Side-chain changes in a minibinder against a bacterial DUF2203 protein

The site on this bacterial DUF2203 domain-containing protein poses a problem of mixed chemistry. Its helices and loops place aliphatic side chains among glutamates and arginines, so a binder must cover nonpolar surface while accommodating charges of both signs. All structures and binding effects described here come from computation rather than measurement.

Target sequence: MRLFTVEEARAVLRTLLPEIGRMVAAARRAEQLERRIVAAARTAAKNGHMRDRIPPQDEAGPGELEELRSVLQASLRTIAAAGVEVKDLRRGLVDFPAERAGEVVYLCYEYGEPDIQSWHPADTGYAGRRPLSEF

Starting binder sequence: GVDELKKEIKKKIKKRYGEEFDEYSKAMREFVIEFLDDEEILKQVLKKVEKAEDPKIFILFIFIKLLKQ

Predicted complex (target, then binder):
Amino acid sequence: MRLFTVEEARAVLRTLLPEIGRMVAAARRAEQLERRIVAAARTAAKNGHMRDRIPPQDEAGPGELEELRSVLQASLRTIAAAGVEVKDLRRGLVDFPAERAGEVVYLCYEYGEPDIQSWHPADTGYAGRRPLSEF
Amino acid sequence: GVDELKKEIKKKIKKRYGEEFDEYSKAMREFVIEFLDDEEILKQVLKKVEKAEDPKIFILFIFIKLLKQ
């Protein structure tokens, strides 16, 4: 496991921002399509048309889902190869392993924030975020 | 058979991803698996549940298989 200093994490974040952005966009679009497919399936089930496949809602059939899956796979591999952990794809929440007082902690970033501004202990996750002034 | 494969897939999902899905995603996944009815596709889904590293990637895979079915 790679341990980052604050400055290393910020530098790596800047190189990863386009990739995180692609991940977030793909995850949000995929969720939108999934919700549409489930709604169509529920309607078909109510009408007793099990042989009628879930109809495509629009031109976004399996080809778009395959493209979104490919984008997510590539983004996750790139981010992981840098030693960064993705905690939430849709929010773009990522953790950089770091060390504080001899213990492993995480510098955390959520897509849309201006930079890494917080950290959390390993056992609390994002809910236990603290400002870098306490790092 | 189809029904046996669905039961095995659901069991492995619980074992591997059990707490990683919110309630909505659990409902979506279970509902979509109900509509899969091709034995070869279900075998592919079963194999994939062991291999995929991220539950979101796995969810996308089962939606893609549903639409191609």
């Amino acid at each position: 496991m790679r341990l980052f200093t604050v400055e290393e994490a910020r530098a790596v974040l800047r190189t990863l921002l386009p990739e995180i952005g692609r991940m977030v966009a793909a995850a949000r679009r995929a969720e939108q399509l999934e919700r549409r497919i489930v709604a169509a399936a529920r309607t078909a089930a109510k009408n007793g048309h099990m042989r009628d496949r879930i109809p495509p809602q629009d031109e976004a059939g399996p080809g778009e889902l395959e493209e979104l899956r490919s984008v997510l796979q590539a983004s996750l591999r790139t981010i992981a190869a840098a030693g960064v952990e993705v905690k939430d794809l849709r929010r773009g929440l990522v953790d950089f392993p770091a060390e504080r007082a001899g213990e492993v902690v995480y510098l955390c970033y959520e897509y849309g924030e201006p930079d890494i501004q917080s950290w959390h202990p390993a056992d609390t996750g994002y809910a236990g975020r603290r400002p870098l002034s306490e790092f | 058979g189809v029904d046996e494969l669905k039961k095995e897939i659901k069991k492995k999902i619980k074992k591997r991803y059990g707490e990683e899905f919110d309630e909505y995603s659990k409902a979506m996944r279970e509902f979509v698996i109900e509509f899969l009815d091709d034995e070869e596709i279900l075998k592919q889904v079963l194999k994939k549940v062991e291999k995929a590293e991220d539950p979101k990637i796995f969810i996308l895979f089962i939606f893609i298989k549903l639409l191609k079915q």

The 69-residue binder meets the target mainly through its second and fourth helices. Each variant is built on and compared with the working design, the best obtained up to that point. Changes always refer to binder residues and are made in groups, so their individual effects can only be inferred.

Ala27Asp and Phe31Thr, both in helix 2, are predicted to strengthen binding. Phe31 lies across target Val38, Ala41 and Arg42, whereas the smaller threonine keeps only Val38, and binder Phe35 now reaches Arg42. Asp27, like the alanine, has no stable partner, though its charge may suit the nearby arginine. The contacts do not clearly explain the gain. Both changes enter the working design.

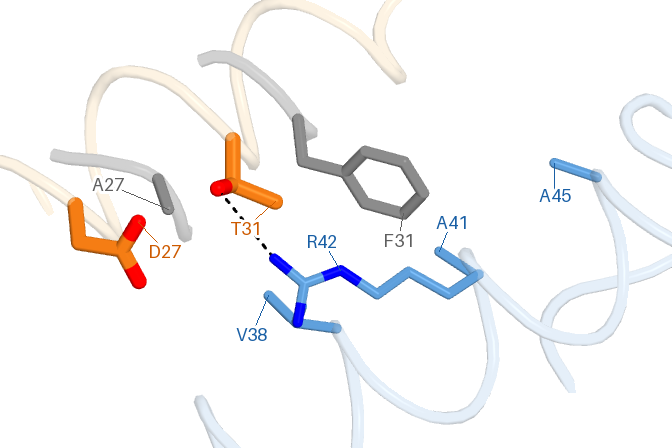
Phe31Thr and Ala27Asp near target Val38, Ala41 and Arg42, with old side chains in gray, new ones in orange and target residues in blue. Dashes in these pictures mark polar contacts in a single prediction; the text counts only contacts that most of the models share.

Lys56Glu and Ile59Met, in helix 4, are predicted to leave binding about the same. Glu56 retains the lysine's contact with target Leu89 and adds a salt bridge to Arg90, while Met59 rests against target Glu34, which isoleucine only grazes. Binder Leu60 loses Glu34, so the gains may be offset. Neither change is kept.

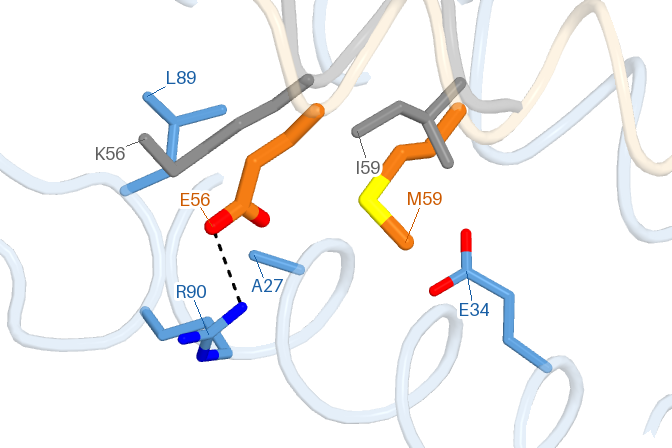
Lys56Glu and Ile59Met with target Glu34, Leu89 and Arg90.

Ser25Gln and Val32Leu in helix 2, with Leu67Gln in helix 4, are predicted to weaken binding greatly. Leu67 covers a largely nonpolar patch of target Ile37, Gly61, Pro62 and Leu65, of which glutamine retains only Ile37. Positions 25 and 32 start without stable contacts, and the only addition there is Leu32 brushing target Val38. Lost coverage in this pose may contribute, and the variant is dropped.

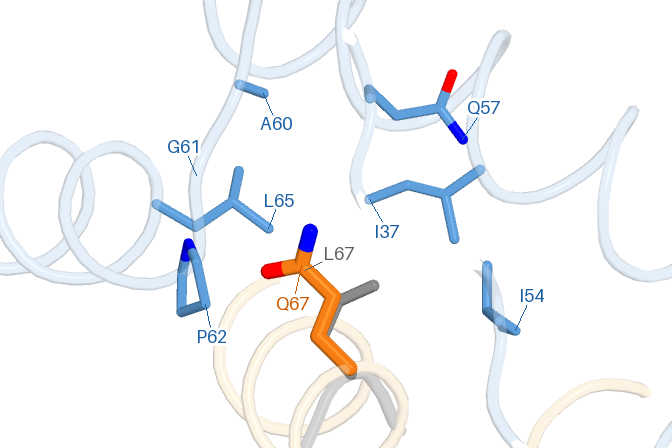
Leu67Gln with target Ile37, Gly61, Pro62 and Leu65.

A variant combining Tyr24Leu in helix 2 with Leu60Phe and Leu67Ala in helix 4 is predicted to impair binding and is set aside. Tyr24 hydrogen-bonds to target Glu34 and the backbone of Glu31 and lies against Arg35; leucine has no polar side-chain group and holds none of these. Phe60 trades target Glu34 for Leu72, and the short Ala67 loses Gly61 and Leu65. Any of these could be costly.

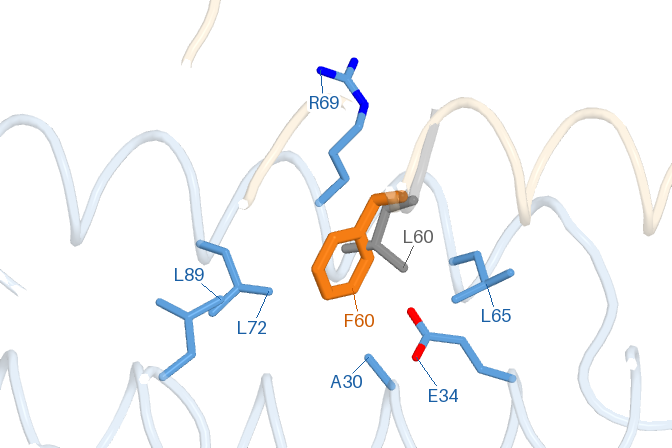
Leu60Phe with target Ala30, Glu34, Arg69 and Leu72.

Pairing Tyr24Leu with Phe63Met, in helix 4, is predicted to weaken binding, so the working design stands. Leu24 again loses the tyrosine's contacts. Met63 touches the same target residues as phenylalanine, Glu34, Ile37 and Val38. The lost hydrogen bonds are the more visible cause, although a flexible methionine may also fill the space less well than a ring.

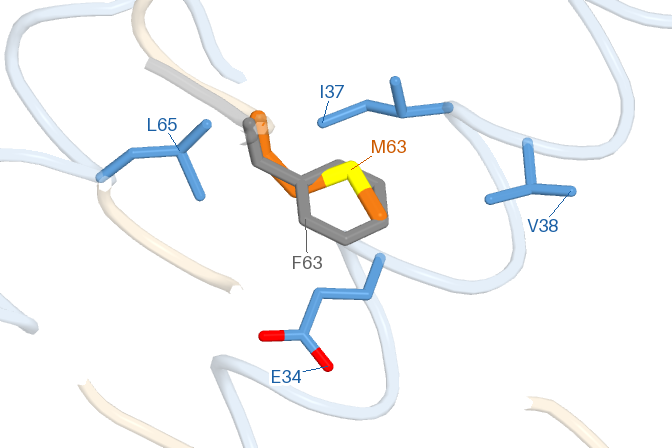
Phe63Met with target Glu34, Ile37 and Val38.

Tyr24Glu, Phe35Ala and Leu67Gln together are predicted to have little effect on binding and are not adopted. Glu24 replaces the tyrosine's hydrogen bonds with a salt bridge to target Arg35. At position 35 of helix 2, alanine loses target Arg42 and only skims Ala41 and Met50. Gln67 here keeps target Ile37, Pro62 and Leu65 and hydrogen-bonds to the Ala60 backbone. Glutamine can thus be accommodated and need not be the cause of the earlier decline.

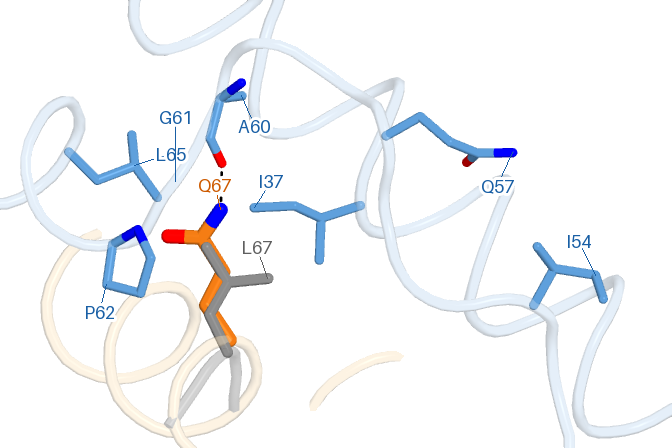
Leu67Gln with target Ile37, Ala60, Pro62 and Leu65.

Tyr24Asp and the loop change Glu53Tyr are predicted to impair binding severely. The variant has no reliable pose and is discarded, leaving only the old contacts as evidence. Tyrosine at 53 cannot preserve the salt bridge to target Arg69. Aspartate at 24, shorter than glutamate, may fall short of target Arg35 while bringing negative charge near Glu31 and Glu34.

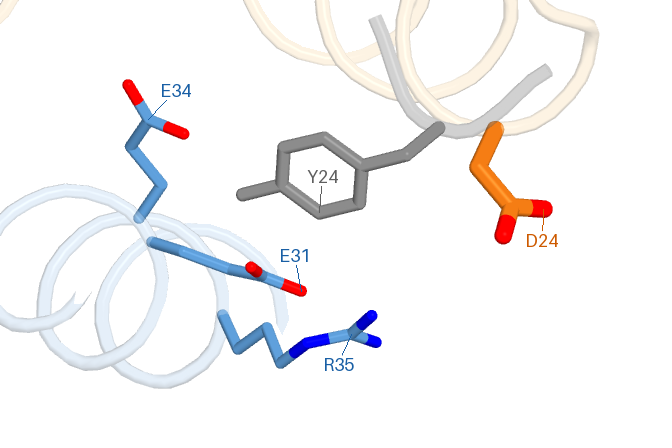
Tyr24Asp, laid onto the earlier design's pose, with target Glu31, Glu34 and Arg35.

With Ile57Val and Lys68Arg in helix 4, predicted binding is essentially unchanged, and neither is retained. The smaller valine keeps target Arg69 and Gln73 but loses Leu72 and Leu76. Arginine reproduces the lysine's contact with target Pro62 and its salt bridge to Glu66, which suggests that either long, positive side chain serves.

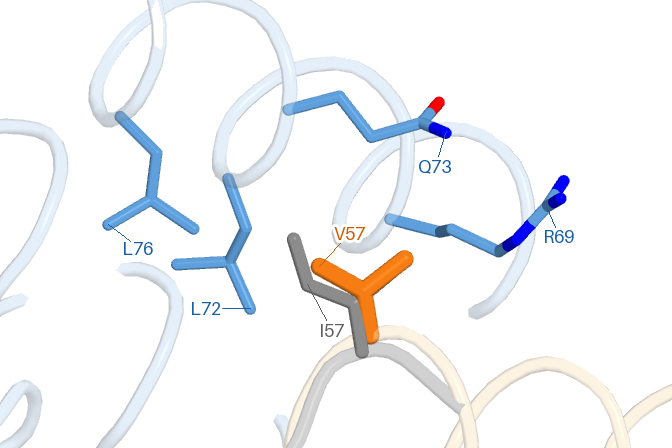
Ile57Val with target Arg69, Leu72, Gln73 and Leu76.

Tyr24Met and Leu67Ile are predicted to weaken binding sharply. The complex cannot be modelled with confidence, and the changes are dropped. Methionine lacks the hydroxyl that tyrosine offers the target's acidic patch. Isoleucine branches next to the backbone and may fit the surface around target Ile37 and Pro62 less well than leucine.

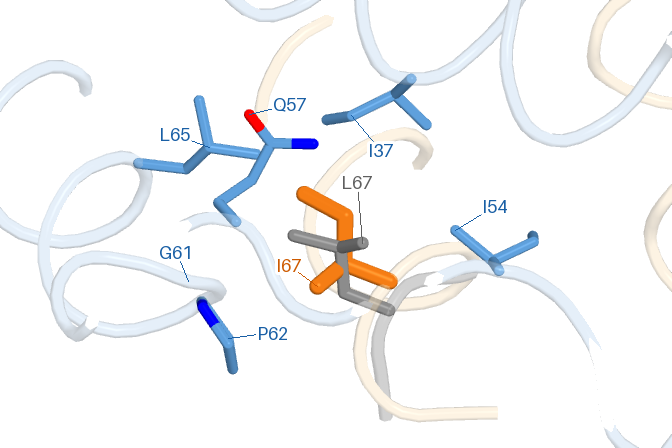
Leu67Ile, laid onto the earlier design's pose, with target Ile37, Gly61, Pro62 and Leu65.

Two changes in helix 4, Phe63Val and Leu66Val, are predicted to impair binding. Val63 keeps target Glu34 and Ile37 but no longer reaches Val38, and Val66 loses the leucine's contact with target Ile54. Shorter side chains probably leave nonpolar surface uncovered, and valine also favors helices less. The working design is unchanged.

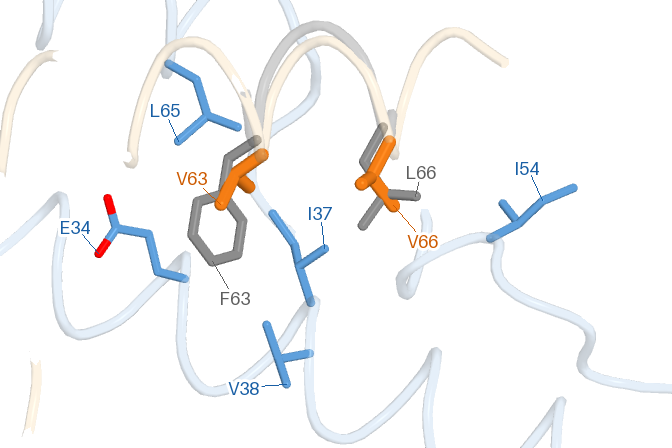
Phe63Val and Leu66Val with target Ile37, Val38 and Ile54.

Pro55Gly, Phe63Ser and Leu67Val, all in helix 4, are predicted to weaken binding greatly and are not kept. No dependable pose emerges. Serine and valine shrink side chains that flank target Ile37, plausibly removing much of the nonpolar contact. Pro55 has no stable target partner, but glycine could loosen the start of the helix.

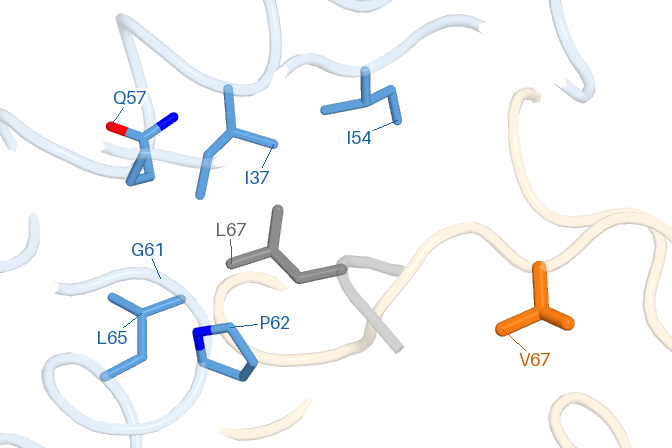
Leu67Val, laid onto the earlier design's pose, with target Ile37, Pro62 and Leu65.

In the same helix, Ile59Tyr, Leu60Gln and Phe63Pro are predicted to impair binding severely. The pose is again uncertain, and the variant is discarded. Proline removes the ring from target Ile37 and Val38 and probably distorts the helix. Glutamine puts a polar group where Leu60 meets target Ala30, and tyrosine adds bulk at a position only marginally in contact.

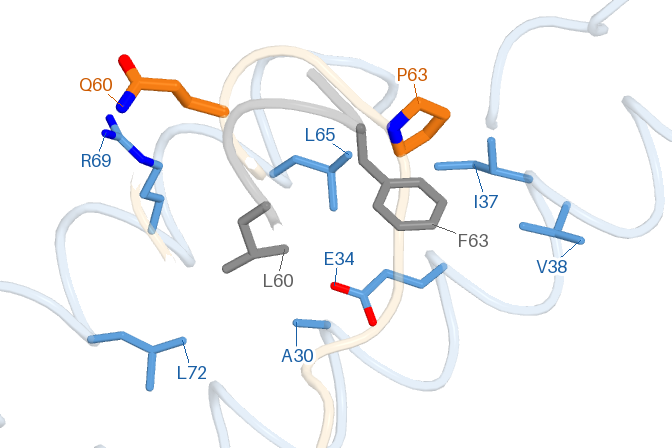
Leu60Gln and Phe63Pro, laid onto the earlier design's pose, with target Ala30, Ile37, Val38 and Arg69.

Lys56Met and Ile64Lys, also in helix 4, are predicted to weaken binding substantially and are left out. Met56 still touches target Leu89. Ile64 lies against target Leu65 and Glu66; lysine leaves Leu65 for Pro62 and forms a salt bridge to Glu66, while binder Lys68 loses its own. The charge pair merely changes hands, apparently at the cost of nonpolar contact.

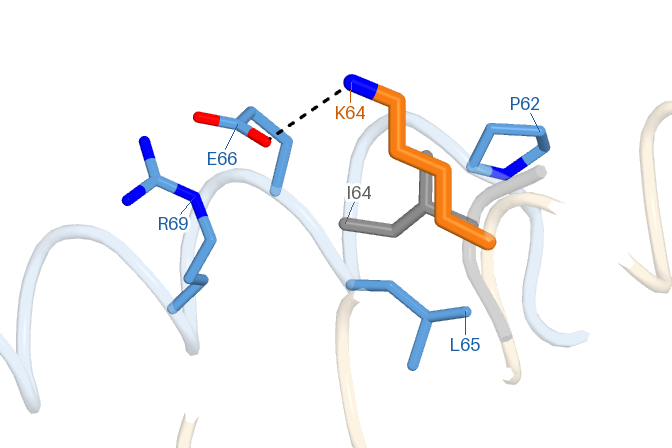
Ile64Lys with target Pro62, Leu65 and Glu66.

Tyr24Glu and Ser25Gln in helix 2, with Phe61Glu in helix 4, are predicted to improve binding. Glu24 gives up the tyrosine's hydrogen bonds and sits near the like charge of target Glu31, but forms a salt bridge to Arg35. Gln25 hydrogen-bonds to target Glu31, where serine has no stable contact. Glu61 lies against target Arg69, as phenylalanine does, now with a complementary charge. Binder Asp27 also pairs with target Arg42. Better charge matching plausibly explains the gain, and all three changes enter the working design.

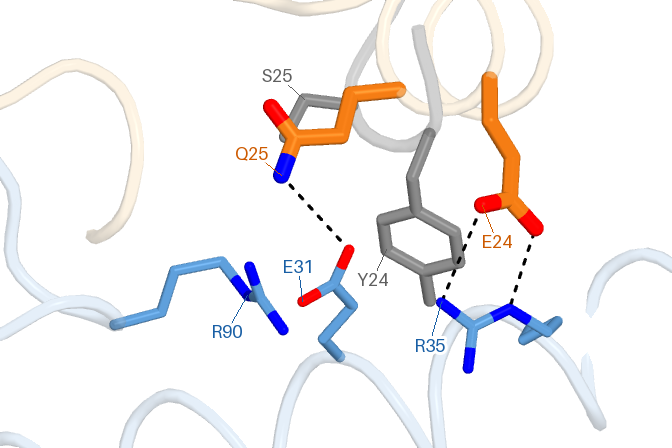
Tyr24Glu and Ser25Gln with target Glu31, Arg35 and Arg90, the old binder laid onto the new pose.

Lys14Glu in helix 1 and Phe21Asn in the following loop are predicted to weaken binding and are not adopted. Neither position has a stable target contact before or after. Binder Lys56 loses the salt bridge to target Glu34 that it makes in the current working design. An indirect effect through the binder's fold is possible, but the contacts do not establish it.

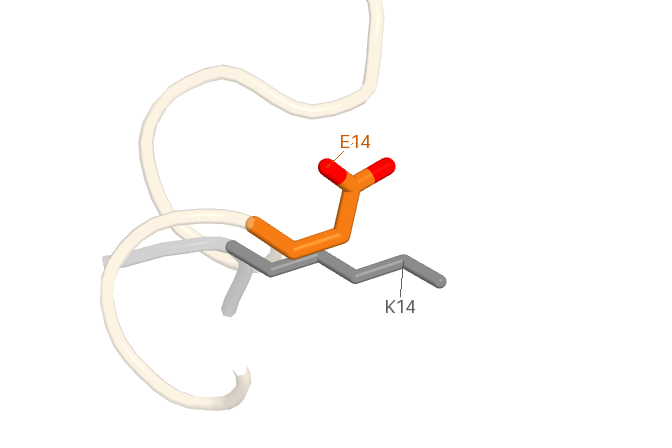
Lys14Glu, with no target residue close enough to be drawn.

Val32Leu, Lys56Glu and Ile57Leu are predicted to impair binding greatly, so the working design stands. Leu32, like valine, has no stable partner, and Leu57 keeps target Leu72, Gln73 and Leu76. Glu56 exchanges the salt bridge to target Glu34 for one to Arg90. The contacts explain little of so large a decline, especially since Lys56Glu appears earlier in a neutral variant.

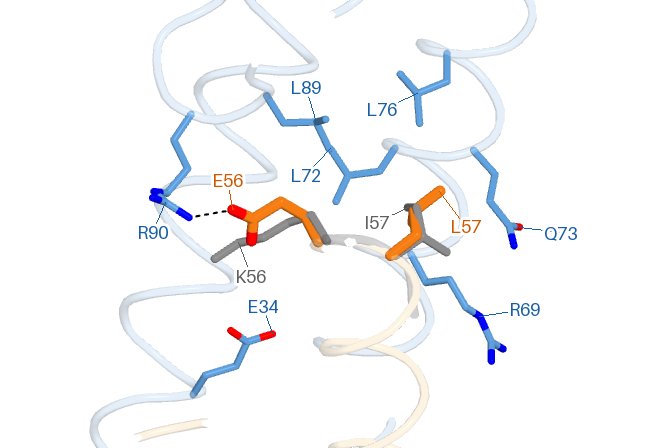
Ile57Leu and Lys56Glu with target Glu34, Leu72, Leu76 and Arg90.

Leu60Phe and the terminal change Gln69His are predicted to weaken binding sharply and are dropped. Position 69 makes no stable contact in either form. Phe60 keeps target Ala30, Leu65 and Arg69 but trades Leu68 for Leu72, while binder Asp54 loses target Leu76 and Lys56 loses Glu34. The ring may be too bulky, consistent with the earlier variant containing it.

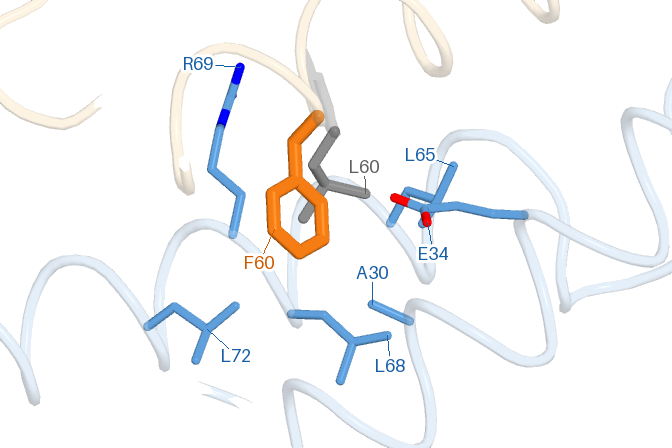
Leu60Phe with target Ala30, Leu65, Leu68, Arg69 and Leu72.

The best design overall carries Tyr24Glu, Ser25Gln, Ala27Asp, Phe31Thr and Phe61Glu. Its interface is modelled with confidence, and it is predicted to bind far more strongly than the starting design.

Final binder sequence: GVDELKKEIKKKIKKRYGEEFDEEQKDMRETVIEFLDDEEILKQVLKKVEKAEDPKIFILEIFIKLLKQ

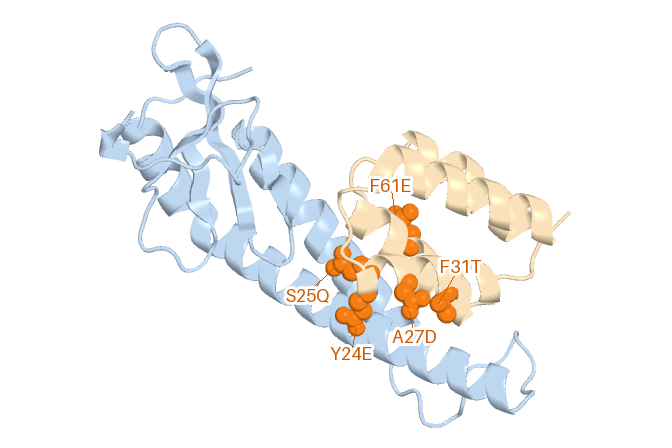
The final complex, with the target in pale blue, the binder in pale orange and side chains that differ from the start as orange spheres.

The predictions favor a nonpolar face on helix 4 bordered by matched charges. Binder Leu60 and Ile64 flank target Leu65, Phe63 covers Ile37 and Val38, and Leu67 spans Ile37 to Pro62, although glutamine there is tolerated in one combination. Binder Ile57, or possibly valine, sits by target Gln73, while Met28, Thr31 and Phe35 follow the target helix from Val38 to Ala45. Around this core, the predictions favor acidic side chains at binder positions 24, 27 and 61 facing target Arg35, Arg42 and Arg69, a hydrogen-bond donor at 25 for Glu31, and positive side chains at 56 and 68 for Glu34 and Glu66.

With the caveat that no change is tested alone, the predictions argue against leucine, methionine or aspartate at binder position 24, phenylalanine or glutamine at 60, replacement of Phe63, lysine at 64, and alanine, valine or isoleucine at 67. Positions with little or no target contact also warrant care, since variants with changes at 14 and 21, or with leucine at 32, are predicted to bind more weakly.